# Editing a nanobody against putative 2'-deoxynucleoside 5'-phosphate N-hydrolase 1

Target sequence: MKIYFAGSISGGRADVGFYKELISYLKNYGEVLTEFIGDDSLLVTGETNVSDKQIHDRDLDWLFKADVLVAEVSTPSLGVGYEIGRSIENDKNVLCLYKQKEGKRLSAMIAGCDTIQTERYSDLENAKAIIHRFFESL

Starting nanobody: QVQLQESGGGLVQAGGSLRLSCAASGTTFSRLYLGWYRQAPGKERELVAGITERGAPIYADSVKSRFTISRDNAKNTVYLQMNSLKPEDTAVYYCAAIDFESASKTYWGQGTQVTVSS

The two are predicted to dock like this:
């Protein structure tokens, strides 16, 4: 099984550490394809030697090869939203992980979509359990 | 409100076996996602094994093939069979439960000590 992981890195180092844990856990279910590819780097989008077109085309190629999209949607991201939309149109199984933040709401464009499985989590272990249940149900 | 009680910990020689039990009460057991976690001194708590409501298990790489998680819904109990124990398995083992009908709430047991001597 091939899994595409998407998450916003605009939230800084705390988000990177959490995503690293999620990606590591997702490897129990298959090969993980992500913009965080590389043993020493989870910040592929900060690459200075790659054009926007190269990043877009690579990430879409990975997305379309994947069987499943797992998206962390707690921090708004146009890139993540774009990947979710492309995945729905290609009939991928989509899991969205959301942690409610003070003064923030998940976009109605995601929360209102019946073909997305959107799950609220409270901590890392809760998110892992959601992932486990999601893959069991496939 | 879910209540969890672990038992079965103790001192065991390397290569030995232990079976941990965790009895749950306070809700419909068959709805619970269940897990075993461990915390060694100076380390963070880590997942050892999880089991879904339908009985699908998952294991940490460090315990694969040696440990088996199972559930008995008739006895409201989740088990961890630990075989071929190693000194690095020494930790406090915690039972955990998540009731996804109650959204985002993880319940923890008080823990049971497992000590593996060489």
């Amino acid at each position: 099984m091939k899994i595409y992981f998407a998450g916003s890195i605009s939230g800084g180092r705390a988000d990177v550490g959490f995503y690293k844990e999620l990606i590591s856990y997702l490897k129990n279910y298959g090969e993980v394809l992500t913009e965080f590819i590389g043993d020493d780097s989870l910040l592929v989008t900060g690459e200075t030697n790659v054009s926007d077109k190269q990043i877009h085309d690579r990430d879409l190629d990975w997305l379309f090869k994947a069987d499943v999209l797992v998206a962390e949607v707690s921090t708004p991201s146009l890139g993540v939203g774009y990947e979710i939309g492309r995945s729905i149109e290609n009939d991928k199984n989509v899991l969205c992980l959301y942690k409610q933040k003070e003064g923030k709401r998940l976009s109605a464009m995601i929360a209102g979509c019946d073909t997305i499985q959107t799950e609220r989590y409270s901590d890392l272990e809760n998110a892992k359990a959601i992932i486990h249940r999601f893959f069991e149900s496939l | 409100q879910v209540q969890l009680q672990e038992s079965g910990g103790g001192l065991v020689q390397a290569g030995g076996s232990l079976r941990l039990s965790c009895a749950a009460s306070g809700t419909t057991f068959s709805r619970l996602y269940l897990g075993w976690y461990r915390q060694a001194p100076g380390k963070e708590r880590e997942l050892v094994a999880g089991i879904t409501e339908r009985g699908a298990p998952i294991y940490a790489d460090s315990v694969k093939s040696r440990f088996t998680i199972s559930r008995d819904n008739a006895k409201n109990t989740v088990y961890l069979q630990m075989n071929s124990l190693k000194p690095e398995d020494t930790a406090v083992y915690y039972c955990a439960a998540i009731d996804f009908e109650s959204a985002s709430k993880t319940y923890w047991g008080q823990g049971t000590q497992v000590t593996v001597s060489s």

The site on the target, putative 2'-deoxynucleoside 5'-phosphate N-hydrolase 1, includes two helical stretches: E21, Y25, N28 and Y29 in one, and E125, N126, A129, I130, H132, R133 and E136 in the other. Strand residue R120 and loop residues Y121, S122 and D123 complete it.

All structures and outcomes here are computed predictions, untested by experiment. Each round edits the template, the best design so far. Edited positions belong to the nanobody and are numbered sequentially along its chain.

## Round 1: I to D at position 58

Problem: I58 in CDR2 rests against the target's Y25, N28, Y29 and H132. What is D predicted to do to binding?

Solution: It weakens predicted binding. No reliable pose emerges, probably because a short, charged side chain suits this largely aromatic patch poorly.

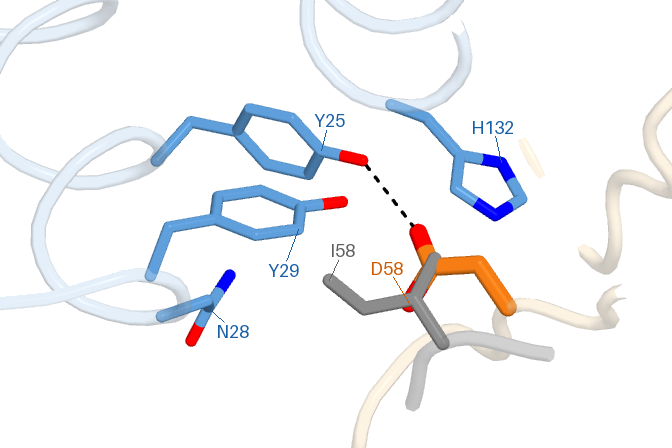
I to D at position 58 near target Y25, N28, Y29 and H132, with the old side chain gray, the new one orange and target residues blue. Each close-up shows one of several predicted models, with close polar atoms joined by dashes; some don't hold up in repeat predictions, and the text doesn't count them.

## Round 2: Y to D at position 33

Problem: Y33 in CDR1 lies against target A129, H132 and R133 and hydrogen-bonds to H132. Would D improve the template?

Solution: No, it is a large predicted setback, with no dependable pose. D likely cannot replace the ring's reach and broad surface.

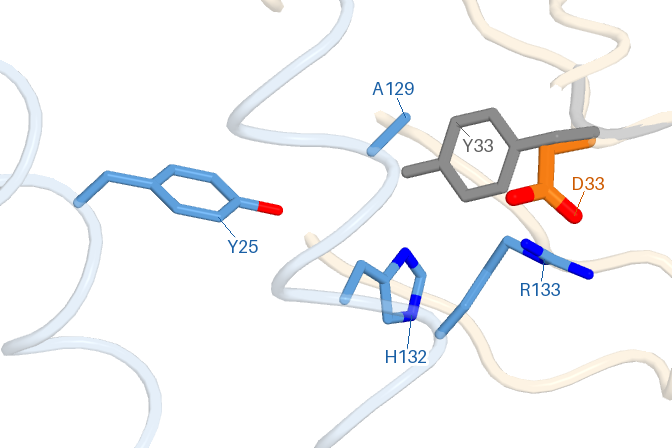
Y to D at position 33, overlaid on the template's pose, with target Y25, A129, H132 and R133.

## Round 3: I to L at position 98

Problem: I98 in CDR3 grazes target E125, N126 and A129. Is L expected to raise or lower affinity?

Solution: It is expected to lower it sharply, and the pose becomes uncertain. Such light contacts hardly explain this; isoleucine's branching near the backbone may support the loop.

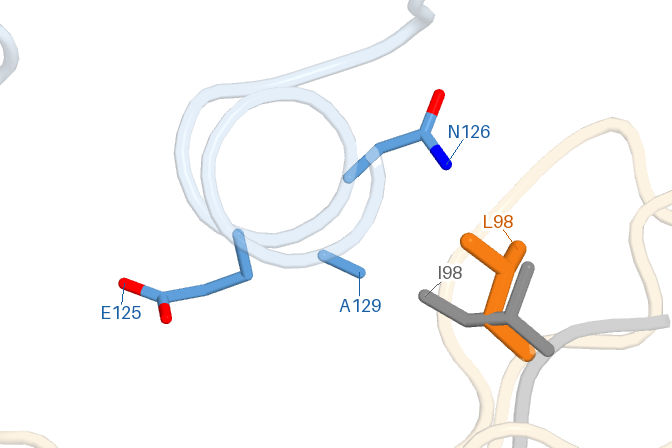
I to L at position 98, with target E125, N126 and A129.

## Round 4: E to W at position 53

Problem: E53 in CDR2 lies against target R133, forming a salt bridge. Is W a good idea?

Solution: A bad one: predicted binding drops steeply. The variant has no trustworthy pose, plausibly because W cannot pair with arginine's charge.

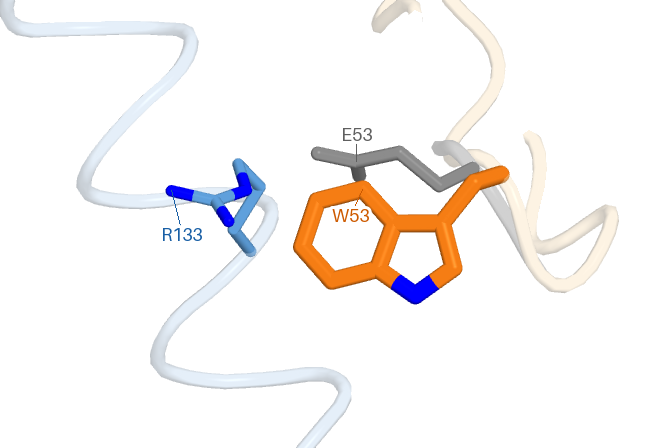
E to W at position 53, overlaid on the template's pose, with target R133.

## Round 5: S to R at position 102

Problem: S102 in CDR3 makes no lasting contact with the target. Is R bad news for binding?

Solution: No, predicted binding rises, and this variant becomes the template. R102 makes no lasting contact either, so the cause is unclear. Distant attraction to the target's acidic D123 and E125 is one possibility.

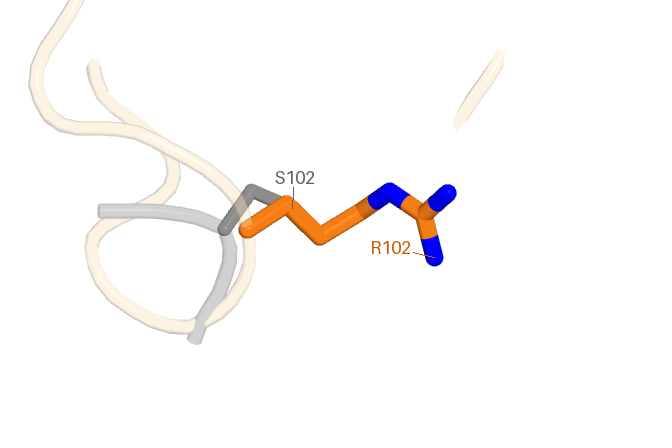
S to R at position 102, with no target residue close enough to draw.

## Round 6: I to K at position 58

Problem: In this template, I58 contacts target N28, Y29 and H132. What is the net effect of K?

Solution: A large loss in predicted binding, with no reliable pose. Since both charges fare poorly, the patch probably prefers a nonpolar partner.

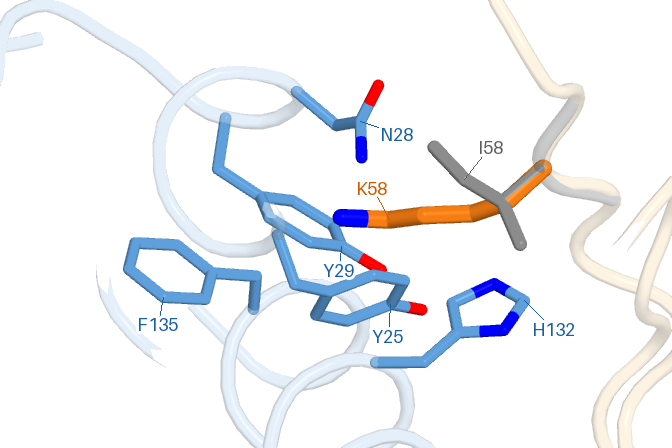
I to K at position 58, overlaid on the template's pose, with target Y25, N28, Y29, H132 and F135.

## Round 7: I to F at position 51

Problem: I51 in CDR2 only brushes target H132. What does F do to binding?

Solution: It greatly weakens modelled binding and leaves the pose unresolved. Position 51 usually faces into a nanobody's core, so a ring may disturb CDR2 from beneath.

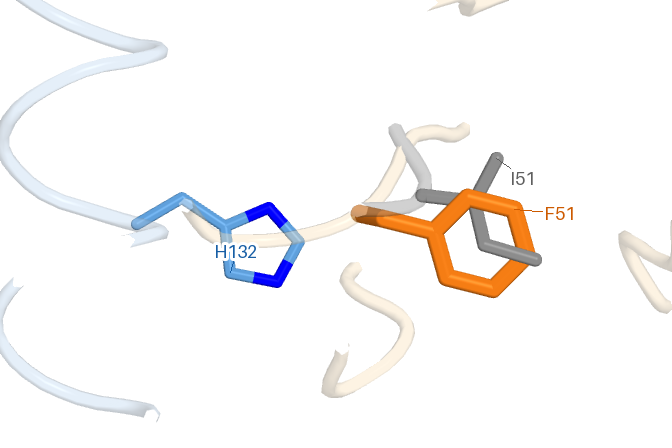
I to F at position 51, overlaid on the template's pose, with target H132.

## Round 8: I to L at position 98

Problem: I98 now sits against target N126. Would L improve the template that carries R102?

Solution: No, it is again a major predicted setback without a dependable pose. The two residues are isomers, which suggests that shape matters here.

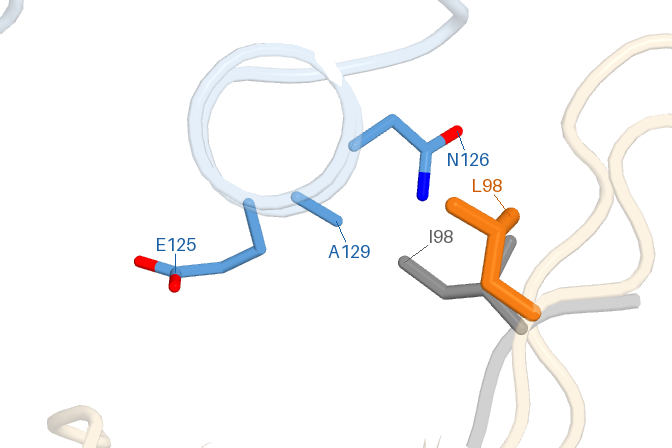
I to L at position 98, with target E125, N126 and A129.

## Round 9: P to Y at position 57

Problem: P57 in CDR2 lightly touches target H132. Should Y enhance or reduce affinity?

Solution: It is expected to reduce it greatly. Y57 still grazes H132, but neighboring A56 loses its backbone hydrogen bond to that histidine. The bulky ring may shift the loop.

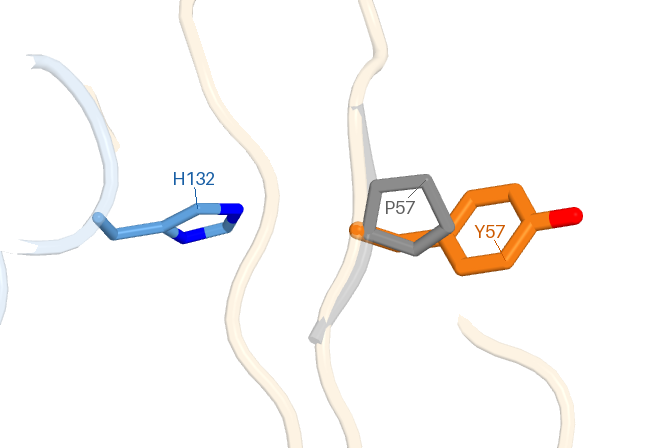
P to Y at position 57, with target H132.

## Round 10: K to F at position 105

Problem: K105 in CDR3 skims target S122 and N126. Is F a good idea or a bad one?

Solution: Neither: predicted binding holds steady, and the template keeps K. F105 skims the same residues, suggesting that this side chain contributes little.

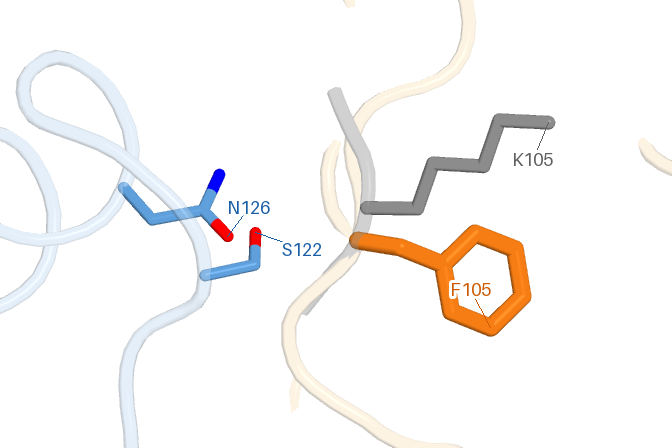
K to F at position 105, with target S122 and N126.

## Round 11: I to L at position 51

Problem: I51 has only marginal contact with target H132. Is L bad news?

Solution: Yes, predicted binding suffers badly. L51 keeps that light touch, so contacts do not explain the loss. Together with F, this hints that CDR2 depends on isoleucine's particular shape.

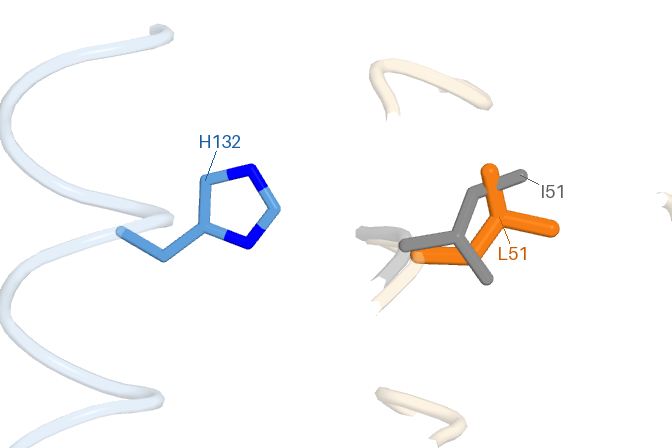
I to L at position 51, with target H132.

## Round 12: E to A at position 101

Problem: E101 in CDR3 has no stable partner on the target. What is the net effect of A?

Solution: A gain in predicted binding, so A101 joins R102 in the template. It has no stable partner either. Removing a negative charge may ease repulsion from the target's acidic residues, though no contact shows this.

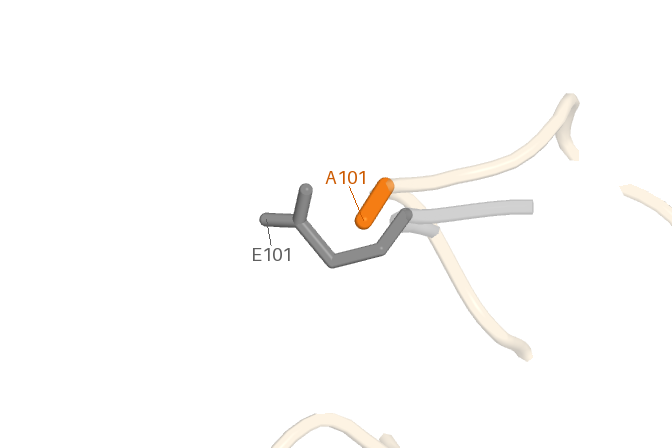
E to A at position 101, with no target residue close enough to draw.

## Round 13: A to V at position 56

Problem: A56 in CDR2 rests on target E136, and its backbone hydrogen-bonds to H132. What does V do to binding?

Solution: It weakens predicted binding severely, and no convincing pose remains. A branched side chain probably crowds this close approach to the helix.

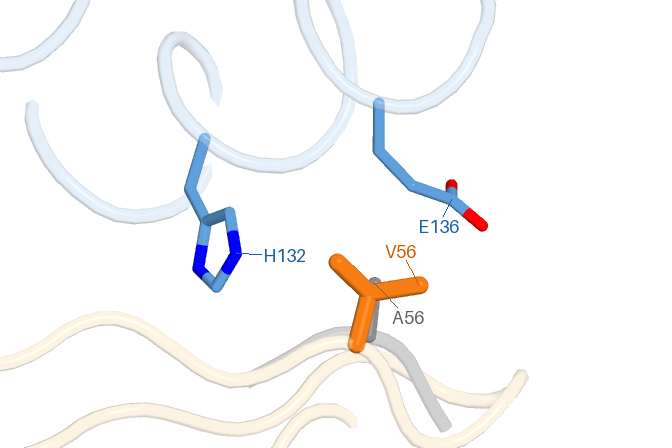
A to V at position 56, with target H132 and E136.

## Round 14: S to V at position 104

Problem: S104 in CDR3 hydrogen-bonds to the backbone of target R120, while its own backbone bonds to S122. Would V improve the template?

Solution: Yes, it is a predicted improvement and is carried forward. V104 gives up the R120 bond, keeps the S122 bond, and nestles against R120, Y121 and N126. The added packing apparently outweighs the lost bond.

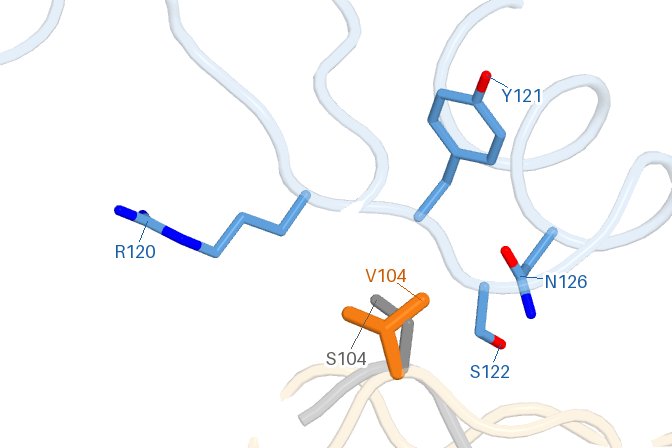
S to V at position 104, with target R120, Y121, S122 and N126.

## Round 15: E to M at position 53

Problem: E53 holds its salt bridge to target R133. Is M expected to enhance or reduce affinity?

Solution: A steep reduction is expected, with no reliable pose. M is much nearer to E in size than W is, so the missing charge likely explains both losses.

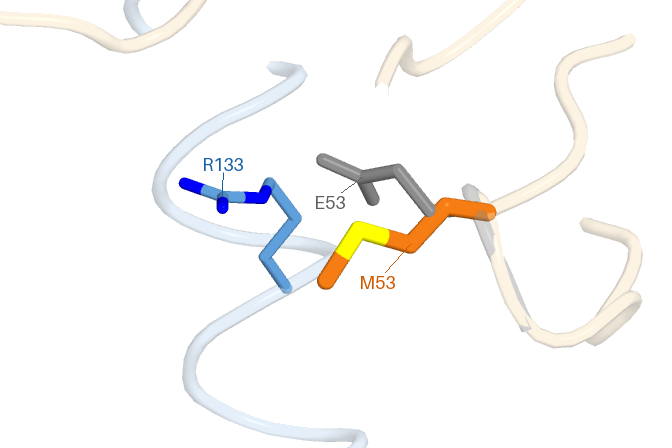
E to M at position 53, overlaid on the template's pose, with target R133.

## Round 16: I to D at position 58

Problem: I58 still meets target N28, Y29 and H132. Is D a good idea alongside A101, R102 and V104?

Solution: No, predicted binding falls far below the template's, and the pose is uncertain. The CDR3 edits apparently cannot offset a charge on this patch.

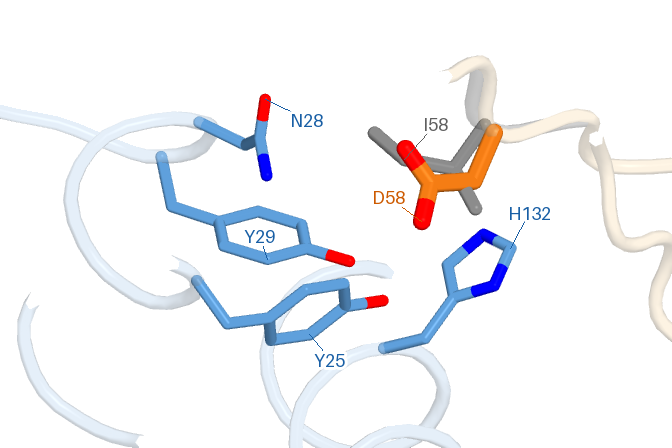
I to D at position 58, overlaid on the template's pose, with target Y25, N28, Y29 and H132.

## Round 17: P to I at position 57

Problem: P57 just reaches target H132. Is I bad news for binding?

Solution: No, the prediction is neutral, and P stays. I57 makes the same light contact. Proline thus seems dispensable, and tyrosine's bulk is the likelier problem in round 9.

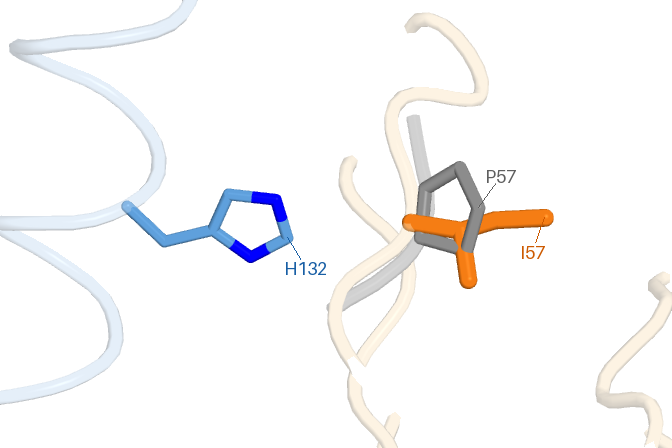
P to I at position 57, with target H132.

## Round 18: T to V at position 52

Problem: T52 in CDR2 contacts target H132, R133 and E136 and hydrogen-bonds to E136. What is the net effect of V?

Solution: A large predicted loss. V52 touches the same residues but cannot make the bond, and other contacts shift. Y33 loses target R133, and V104 loses its backbone bond to S122. A56 trades packing on E136 for a backbone bond to it, Y37 gains a bond to E125, and I58 reaches Y25. Because T and V are similar in shape, the missing hydroxyl is the likely cause.

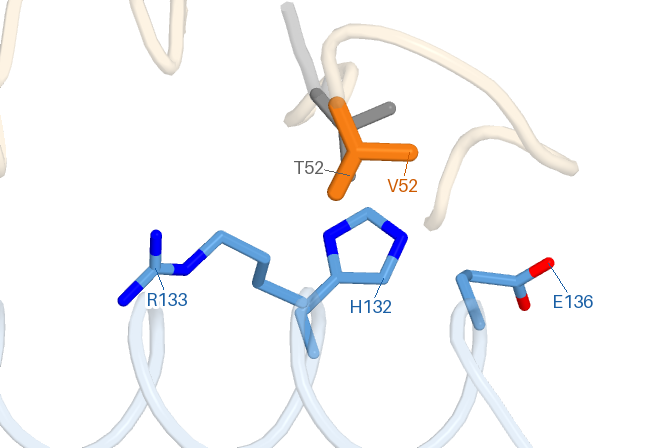
T to V at position 52, with target H132, R133 and E136.

## The resulting design

The best design is the round 14 template, carrying A101, R102 and V104. Its interface is modelled with confidence, and its predicted binding is far better than the starting nanobody's.

Final sequence: QVQLQESGGGLVQAGGSLRLSCAASGTTFSRLYLGWYRQAPGKERELVAGITERGAPIYADSVKSRFTISRDNAKNTVYLQMNSLKPEDTAVYYCAAIDFARAVKTYWGQGTQVTVSS

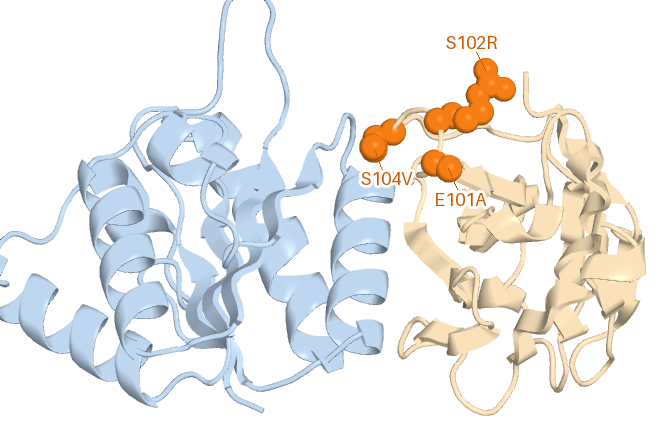
The whole final complex, with the target pale blue, the nanobody pale orange and side chains that differ from the start as orange spheres.

## What this target wants

The predictions favor a close fit to the target helix bearing H132, R133 and E136. On the nanobody, that means an aromatic ring at 33, a hydroxyl at 52 for E136, an acid at 53 for R133, a small residue at 56, and a nonpolar side chain at 58 for the patch around Y29. F100 also covers target A129, I130 and R133, though no round tests it.

In CDR3, they favor a compact nonpolar residue at 104, against target R120, Y121 and N126. They also favor A over E at 101 and R over S at 102, possibly for their charge. Position 105 accepts F and position 57 accepts I, without predicted gain.

The predictions argue against charge at 58, D at 33, an aromatic ring at 57, and replacing I at 51 or 98. Even edits that look conservative, such as I to L at those positions or T to V at 52, carry large predicted costs.